# Varying a minibinder against a DinB superfamily protein

A phenylalanine on a helix of the target, a DinB superfamily protein from Planctomycetia, presented its aromatic ring to a 94-residue minibinder. The site around it included charged side chains, a glycine- and proline-containing loop, and a cluster of histidines.

Target sequence: MNDTFRNLYAFNLGYCEQLMEDIPQEELLIVPNPGVNHPGWQLGHLAVCTDYAMKSFGKEKRFSEEWHTMFGPGSQPASEGSSHPSKQELMKSLREGHAAVVEASHGFSPEQLTDPNPIEFLRVRLPTVADLVAHLMSTHEAAHIGHLSSWRRQTGRPSLFQ

Starting binder sequence: GKTYEESLEDLREQFEPVADFLMDVLWMEKLPKGSGLDGKEIWNLLEEAARLLRELAESKDKDTDSKDFKRLEKIIKQLQEMAERIKKAAKANQ

The two are predicted to dock like this:
């Protein structure tokens, strides 16, 4: 894994942190339109998905089954008023997940990157470990961060880059 | 008729487009309100279908009437129906 994807991963985390700066705890679970996932889910989802990168690098997952149920692929955002991790806990978990993935990426050999993607149905478009981890560290996060950016506009917040 | 290998390849060709679509839905959080579907169930069915495709390709029995072959056919049909329900629910929310 070369430094380019680690740089994109850092860019994504920094952008996510900037988008979250003006979103208070009280709005974390607000759904402004049908089918829009709130920031609480987006942060939790990005955090638990660091476990897919960790597994691909041969490391143990770091998030509980409860977090994977709440935030994993195909999960439904928790209702307003539900028990939910705080903004502070979500941001901390995301940062720590990123740091763990970066560390794991340094120990992974180029030969292992050519192994088949362990998530077999994703091989349709992501055939190898290299394809999966590149996607997880760049395009997957960018898509969800884009949804977070859209949520900010739907709740009346200005664009960060005017 | 078709050989075992041809029948299995037909199932793979049915699976791949629906897996493509459902991958986007699950990965990109586009499961529309009102579909009535459980994203974890969709994920598990996708994983089972992919596993069955691999195992049946390695099978020495080469039997289209086997329990696993029939299970795979059933799962692919279920996934196709789920994809259609998602498309209908997404259109209804427009």
């Amino acid at each position: 894994m070369n430094d380019t994807f680690r740089n994109l991963y850092a860019f994504n985390l920094g952008y996510c942190e900037q988008l979250m700066e003006d979103i208070p705890q009280e709005e974390l679970l607000i759904v402004p339109n049908p089918g829009v996932n709130h920031p609480g889910w987006q942060l939790g989802h990005l955090a638990v998905c660091t476990d897919y990168a960790m597994k691909s690098f041969g490391k143990e997952k770091r998030f509980s089954e409860e977090w994977h149920t709440m935030f994993g692929p195909g999960s439904q955002p928790a209702s307003e008023g539900s028990s939910h991790p705080s903004k502070q806990e979500l941001m901390k978990s995301l940062r720590e997940g990123h740091a763990a993935v970066v560390e794991a990426s340094h120990g992974f050999s180029p030969e292992q990157l050519t192994d088949p993607n362990p998530i077999e149905f994703l091989r349709v478009r992501l055939p190898t470990v290299a394809d999966l981890v590149a996607h997880l560290m760049s395009t997957h996060e960018a898509a969800h961060i884009g949804h977070l950016s859209s949520w900010r506009r739907q709740t009346g917040r200005p664009s960060l880059f005017q | 008729g078709k050989t075992y290998e041809e029948s299995l390849e037909d199932l793979r060709e049915q699976f791949e487009p629906v897996a493509d679509f459902l991958m986007d839905v699950l990965w990109m959080e586009k499961l529309p309100k009102g579909s009535g579907l459980d994203g974890k169930e969709i994920w598990n069915l996708l994983e089972e279908a992919a596993r069955l495709l691999r195992e049946l390709a390695e099978s020495k029995d080469k039997d289209t009437d086997s329990k696993d072959f029939k299970r795979l056919e059933k799962i692919i049909k279920q996934l196709q129906e789920m994809a259609e329900r998602i498309k209908k629910a997404a259109k209804a929310n427009q």

That phenylalanine was F121, and the binder's second helix met it with W43, L46, E47 and A50, while R54 paired with target E120. On the binder's first helix, D20 and D24 formed salt bridges with target R125, and W27 reached toward the histidines.

All structures and binding effects here came from computation, not experiment. Each candidate was compared with the parent sequence, meaning the best design up to that point.

## D20→E/E47→M

Relative to the parent sequence, D20→E/E47→M was predicted to bind far worse. In the parent, D20 had both paired with the charge of target R125 and made a backbone hydrogen bond with that residue, while E47 lay against target F121. The candidate could not be placed reliably on the target, so its new contacts were unknown.

Glutamate keeps aspartate's charge but holds it farther out, and methionine removes a charge altogether. Either mutation could have been responsible, and neither was kept.

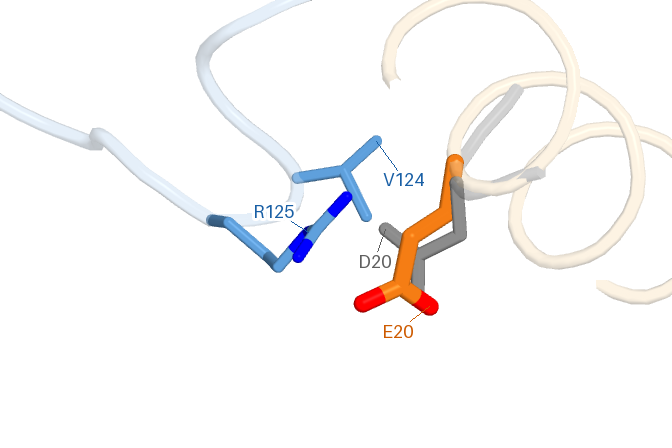
D20→E near target V124 and R125, with the candidate overlaid on the parent's pose; the old side chain is gray, the new one orange and target residues blue. These views use one predicted model apiece and draw its polar contacts as dashes; the text counts only contacts that most of the models share.

## L46→W

The L46→W variant lost much of its predicted affinity. L46, on the second helix, had rested against target F121, and with tryptophan there the model found no convincing bound arrangement. The much larger indole probably did not fit among the side chains surrounding that ring. Leucine stayed.

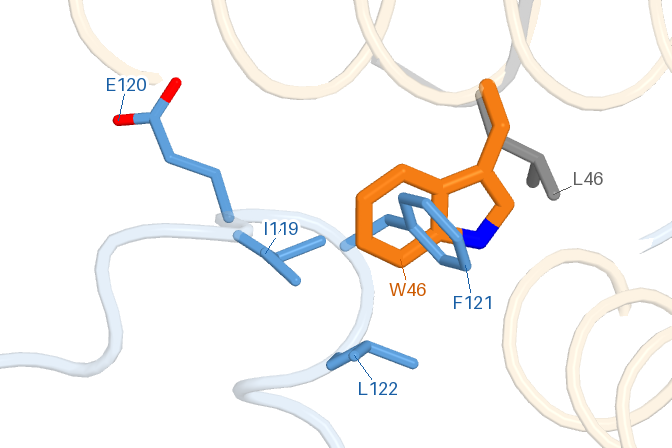
L46→W overlaid on the parent's pose, beside target I119, E120, F121 and L122.

## M28→I/K30→G

For modelled binding to the target, M28→I/K30→G was highly beneficial. Near the end of the first helix, M28 had only grazed target A143, H144 and H147, whereas isoleucine settled against A143. In the following loop, K30 had lacked a stable partner, and glycine lightly brushed target S75. Elsewhere, binder E16 and L26 gained contact with target V124 and F121, respectively, and W27 traded its contacts with target H135 for a backbone hydrogen bond to H45.

A compact branched side chain and a more flexible loop may have let the helix seat better, though the two effects were not separated. Both mutations entered the parent sequence.

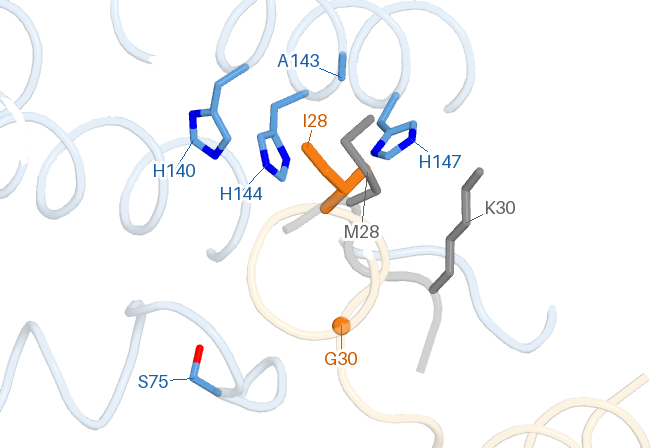
M28→I/K30→G with target S75, H140, A143, H144 and H147.

## A19→V

As far as predicted binding went, A19→V was beneficial. Alanine on the first helix had scarcely reached target V124, while valine packed against it, plausibly closing a small hydrophobic gap.

The gain may also have come from wider adjustments. Binder L31 formed a backbone-to-backbone hydrogen bond with target S75, K33 met target Q76, and I28 moved from target A143 to H144, although D24 lost its salt bridge to target R125. V19 was carried forward.

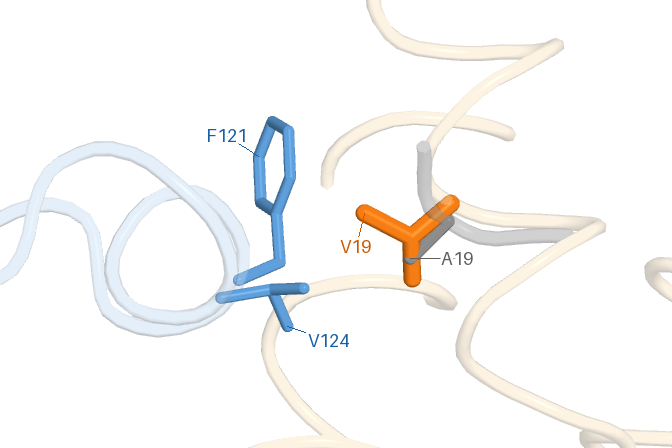
A19→V with target F121 and V124.

## W43→F

For the W43→F variant, computed affinity stayed about level with the parent sequence. Tryptophan on the second helix had spanned target Y52, P73, I119 and F121, while phenylalanine reached only I119 and F121. A smaller aromatic ring apparently sufficed while that hydrophobic patch remained covered. With no advantage shown, W43 remained.

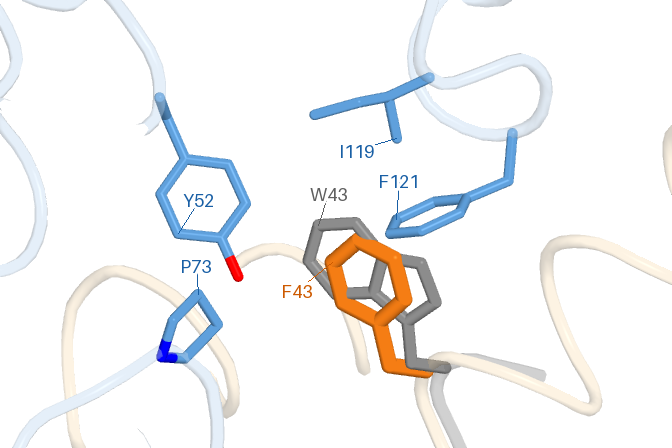
W43→F with target Y52, P73, I119 and F121.

## E47→K

Compared with the parent sequence, E47→K was expected to bind far worse. In the current parent, E47 lay along target I119, E120 and F121 and hydrogen-bonded to the backbone of E120 and F121. Lysine retained only the packing against F121.

A carboxylate can accept hydrogen bonds from backbone NH groups, which lysine's amino group cannot do. That loss probably outweighed any attraction to the negative side chain of target E120. The mutation was dropped.

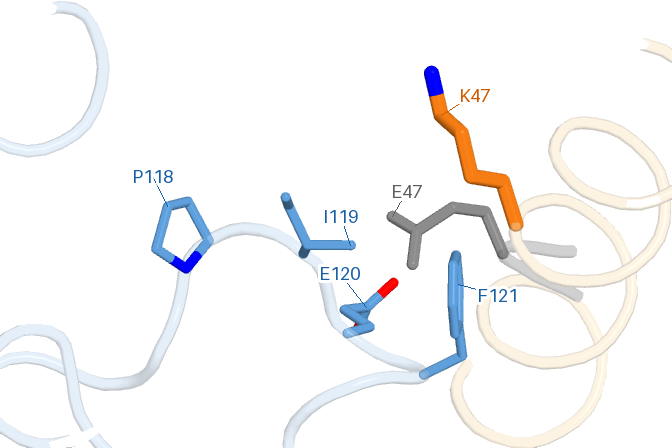
E47→K with target P118, I119, E120 and F121.

## L26→R/R54→K

The L26→R/R54→K variant suffered a large loss of predicted affinity. L26 on the first helix had touched target P73 and F121 and shared a backbone hydrogen bond with G74. Arginine lay against P73 and G74 but gave up both F121 and that bond. On the second helix, K54 lost the salt bridge that R54 had made with target E120, yet remained near the positive charge of target R123.

Either lost hydrophobic cover or a poorer charge balance could explain the result. Neither mutation was retained.

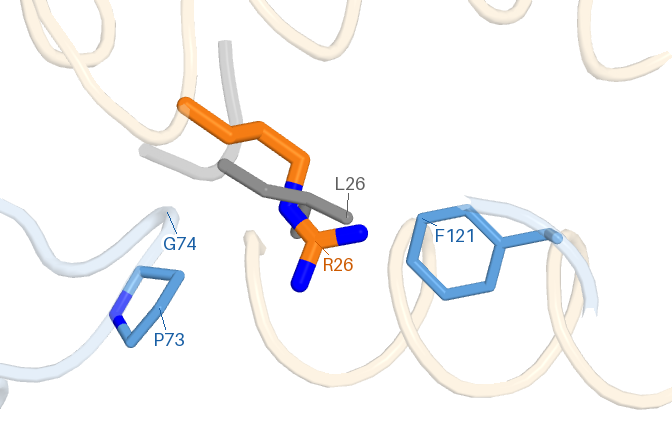
L26→R with target P73, G74 and F121.

## E47→H/R51→N

For computed binding, E47→H/R51→N was very harmful. Histidine made only glancing contact with target F121 and none of glutamate's hydrogen bonds to the target backbone. Position 51, a turn farther along the second helix, skimmed target E120 both before and after. This made position 47 the likelier cause, although the pair did not isolate it. The parent sequence was unchanged.

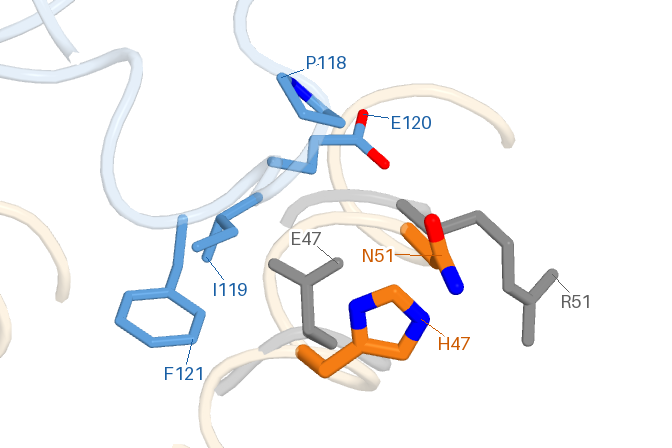
E47→H/R51→N with target P118, I119, E120 and F121.

## L26→I/E47→A

In terms of modelled binding, L26→I/E47→A was strongly detrimental. Isoleucine preserved the backbone bond to target G74 and the contact with P73, but no longer reached F121. Alanine still touched target F121 but had no polar side chain to bond with the adjacent backbone. The missing carboxylate again offered an explanation, and the altered branching at position 26 may have contributed. Both mutations were discarded.

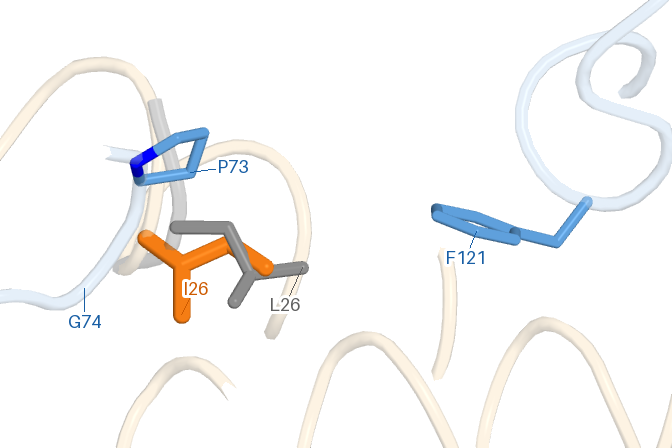
L26→I with target P73, G74 and F121.

## M23→D

With M23→D, predicted affinity remained close to that of the parent sequence. Methionine on the first helix had lain against target F121, L122 and R125. Aspartate only skirted F121 and L122, and binder E16 and V19 also lost contact with target V124.

Replacing a hydrophobic contact with a charge often carries a cost, and the contacts did not explain why it was tolerated here. M23 was kept.

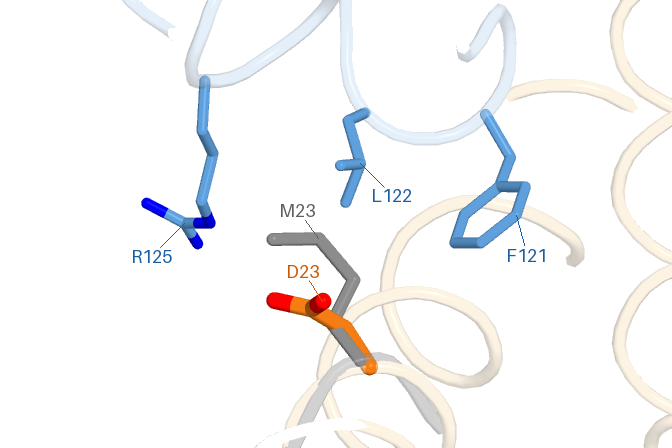
M23→D with target F121, L122 and R125.

## E47→Y

Against the parent sequence, E47→Y was predicted to bind far more weakly. Tyrosine still packed against target I119 and F121, but the hydrogen bonds to the backbone of E120 and F121 disappeared. Binder L26 also slipped off F121, as it had in the K47 and H47 candidates. Packing at position 47 therefore seemed no substitute for a well-placed carboxylate, and glutamate stayed.

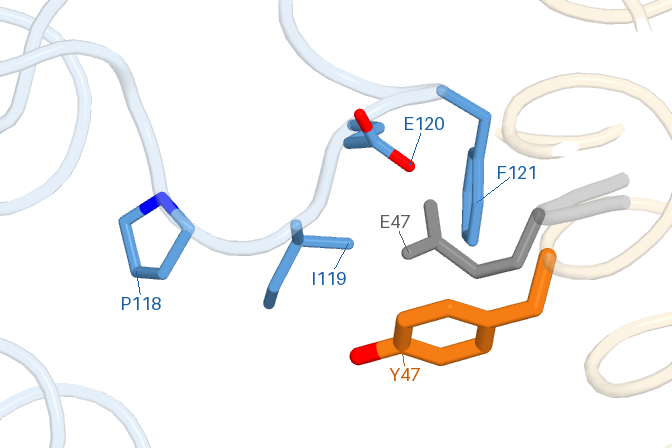
E47→Y with target P118, I119, E120 and F121.

## W27→F

The W27→F variant roughly kept its computed affinity. Tryptophan had occupied a pocket lined by target C49, Y52, P73, L122, L136 and H140. Phenylalanine packed against only P73 and L122, but the backbone hydrogen bonds to target H45, H140 and H144 survived. Placing the binder's main chain at the histidines may have mattered more than filling the pocket. The parent retained W27.

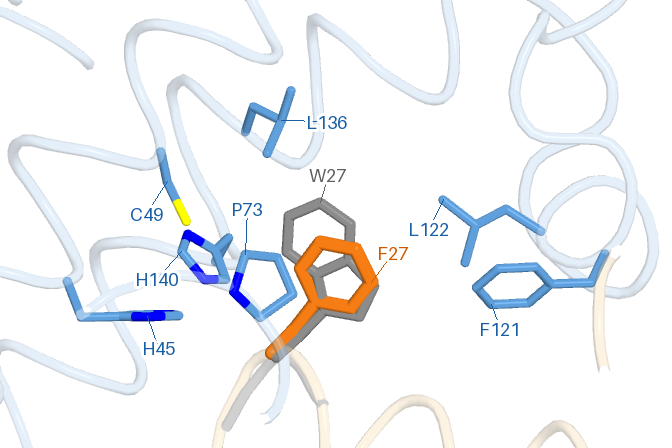
W27→F with target H45, C49, P73, F121, L122, L136 and H140.

## A50→E/R51→M

For predicted binding, A50→E/R51→M was harmful. Local contacts on the second helix changed little: glutamate, like alanine, sat against target E120 and F121, and position 51 still only brushed E120. Farther away, binder E16 and V19 lost target V124, and W27 lost target L136.

Adding a negative charge beside E120 while removing a positive one may have been unfavorable, but the contacts alone did not establish a cause. The pair was not adopted.

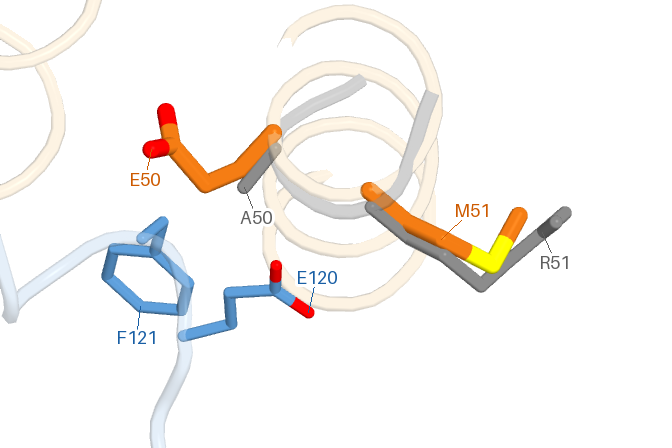
A50→E/R51→M with target E120 and F121.

## E29→D

As far as modelled binding was concerned, E29→D was neutral. At the end of the first helix, both residues made the same backbone hydrogen bond to target N37, which presumably did not depend on side-chain length. Binder K33 lost contact with target Q76 at no evident cost. E29 stayed in place.

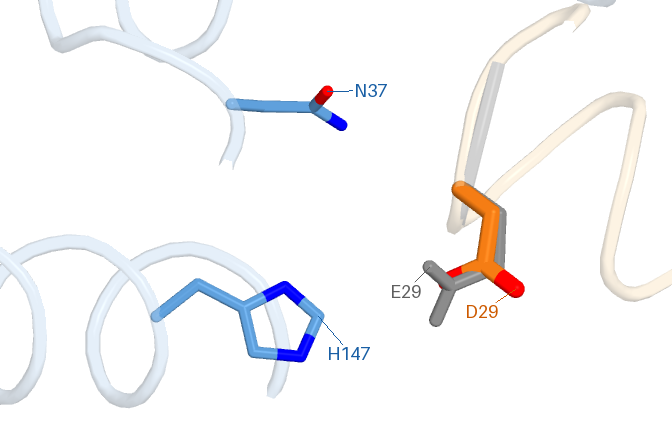
E29→D with target N37 and H147.

## F15→S

For the F15→S variant, expected affinity held about level with the parent sequence. F15 on the first helix had only grazed target F121, and serine made no lasting contact, consistent with a peripheral position. Binder E16 gained a salt bridge to target R125, while packing against target V124 and L136 was lost.

The same losses had accompanied A50→E/R51→M, so they were unlikely to explain that candidate's decline on their own. F15 was retained.

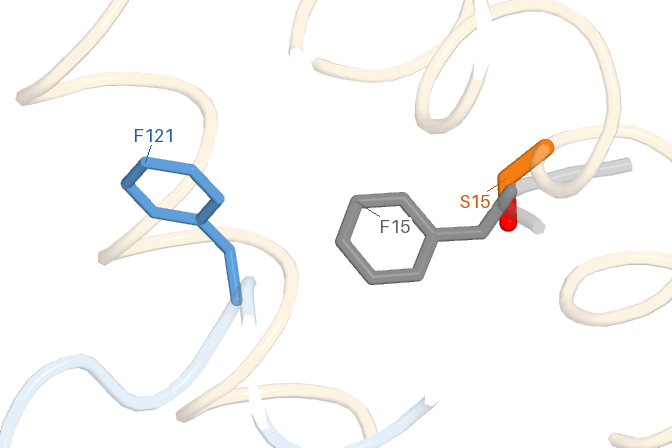
F15→S with target F121.

## The resulting design

The best design overall carried A19→V/M28→I/K30→G. It was predicted to bind far better than the start, and its interface was modelled with confidence.

Final binder sequence: GKTYEESLEDLREQFEPVVDFLMDVLWIEGLPKGSGLDGKEIWNLLEEAARLLRELAESKDKDTDSKDFKRLEKIIKQLQEMAERIKKAAKANQ

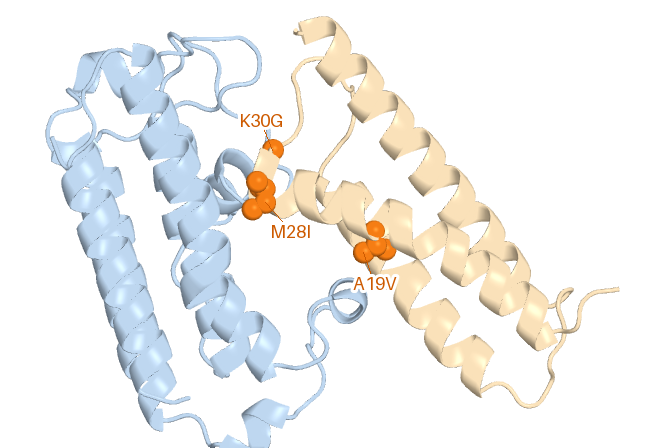
The whole final complex, with the target pale blue, the binder pale orange and side chains that differ from the start as orange spheres.

## What this target wanted from a binder

The predictions favored a close-fitting hydrophobic collar around target F121, built from binder L26, L46, A50 and an aromatic residue at 43. Beside it, they favored glutamate at 47, able to hydrogen-bond to the target backbone. Every candidate that replaced it fared far worse, including those with lysine or tyrosine alone. Tryptophan at 46 was also a choice to avoid.

Along the first helix and its loop, the predictions preferred valine at 19 and isoleucine at 28 together with glycine at 30. Either tryptophan or phenylalanine served at 27, with the backbone bonded to the target's histidines. Binder positions 15, 23 and 29 tolerated the substitutions tried.

The favored design also matched charges, pairing binder D20 with target R125 and binder R54 with target E120. Altering those residues, replacing L26 or adding an acid at 50 all appeared in candidates with poorer predicted binding, though only alongside another mutation, so these cautions remained less certain.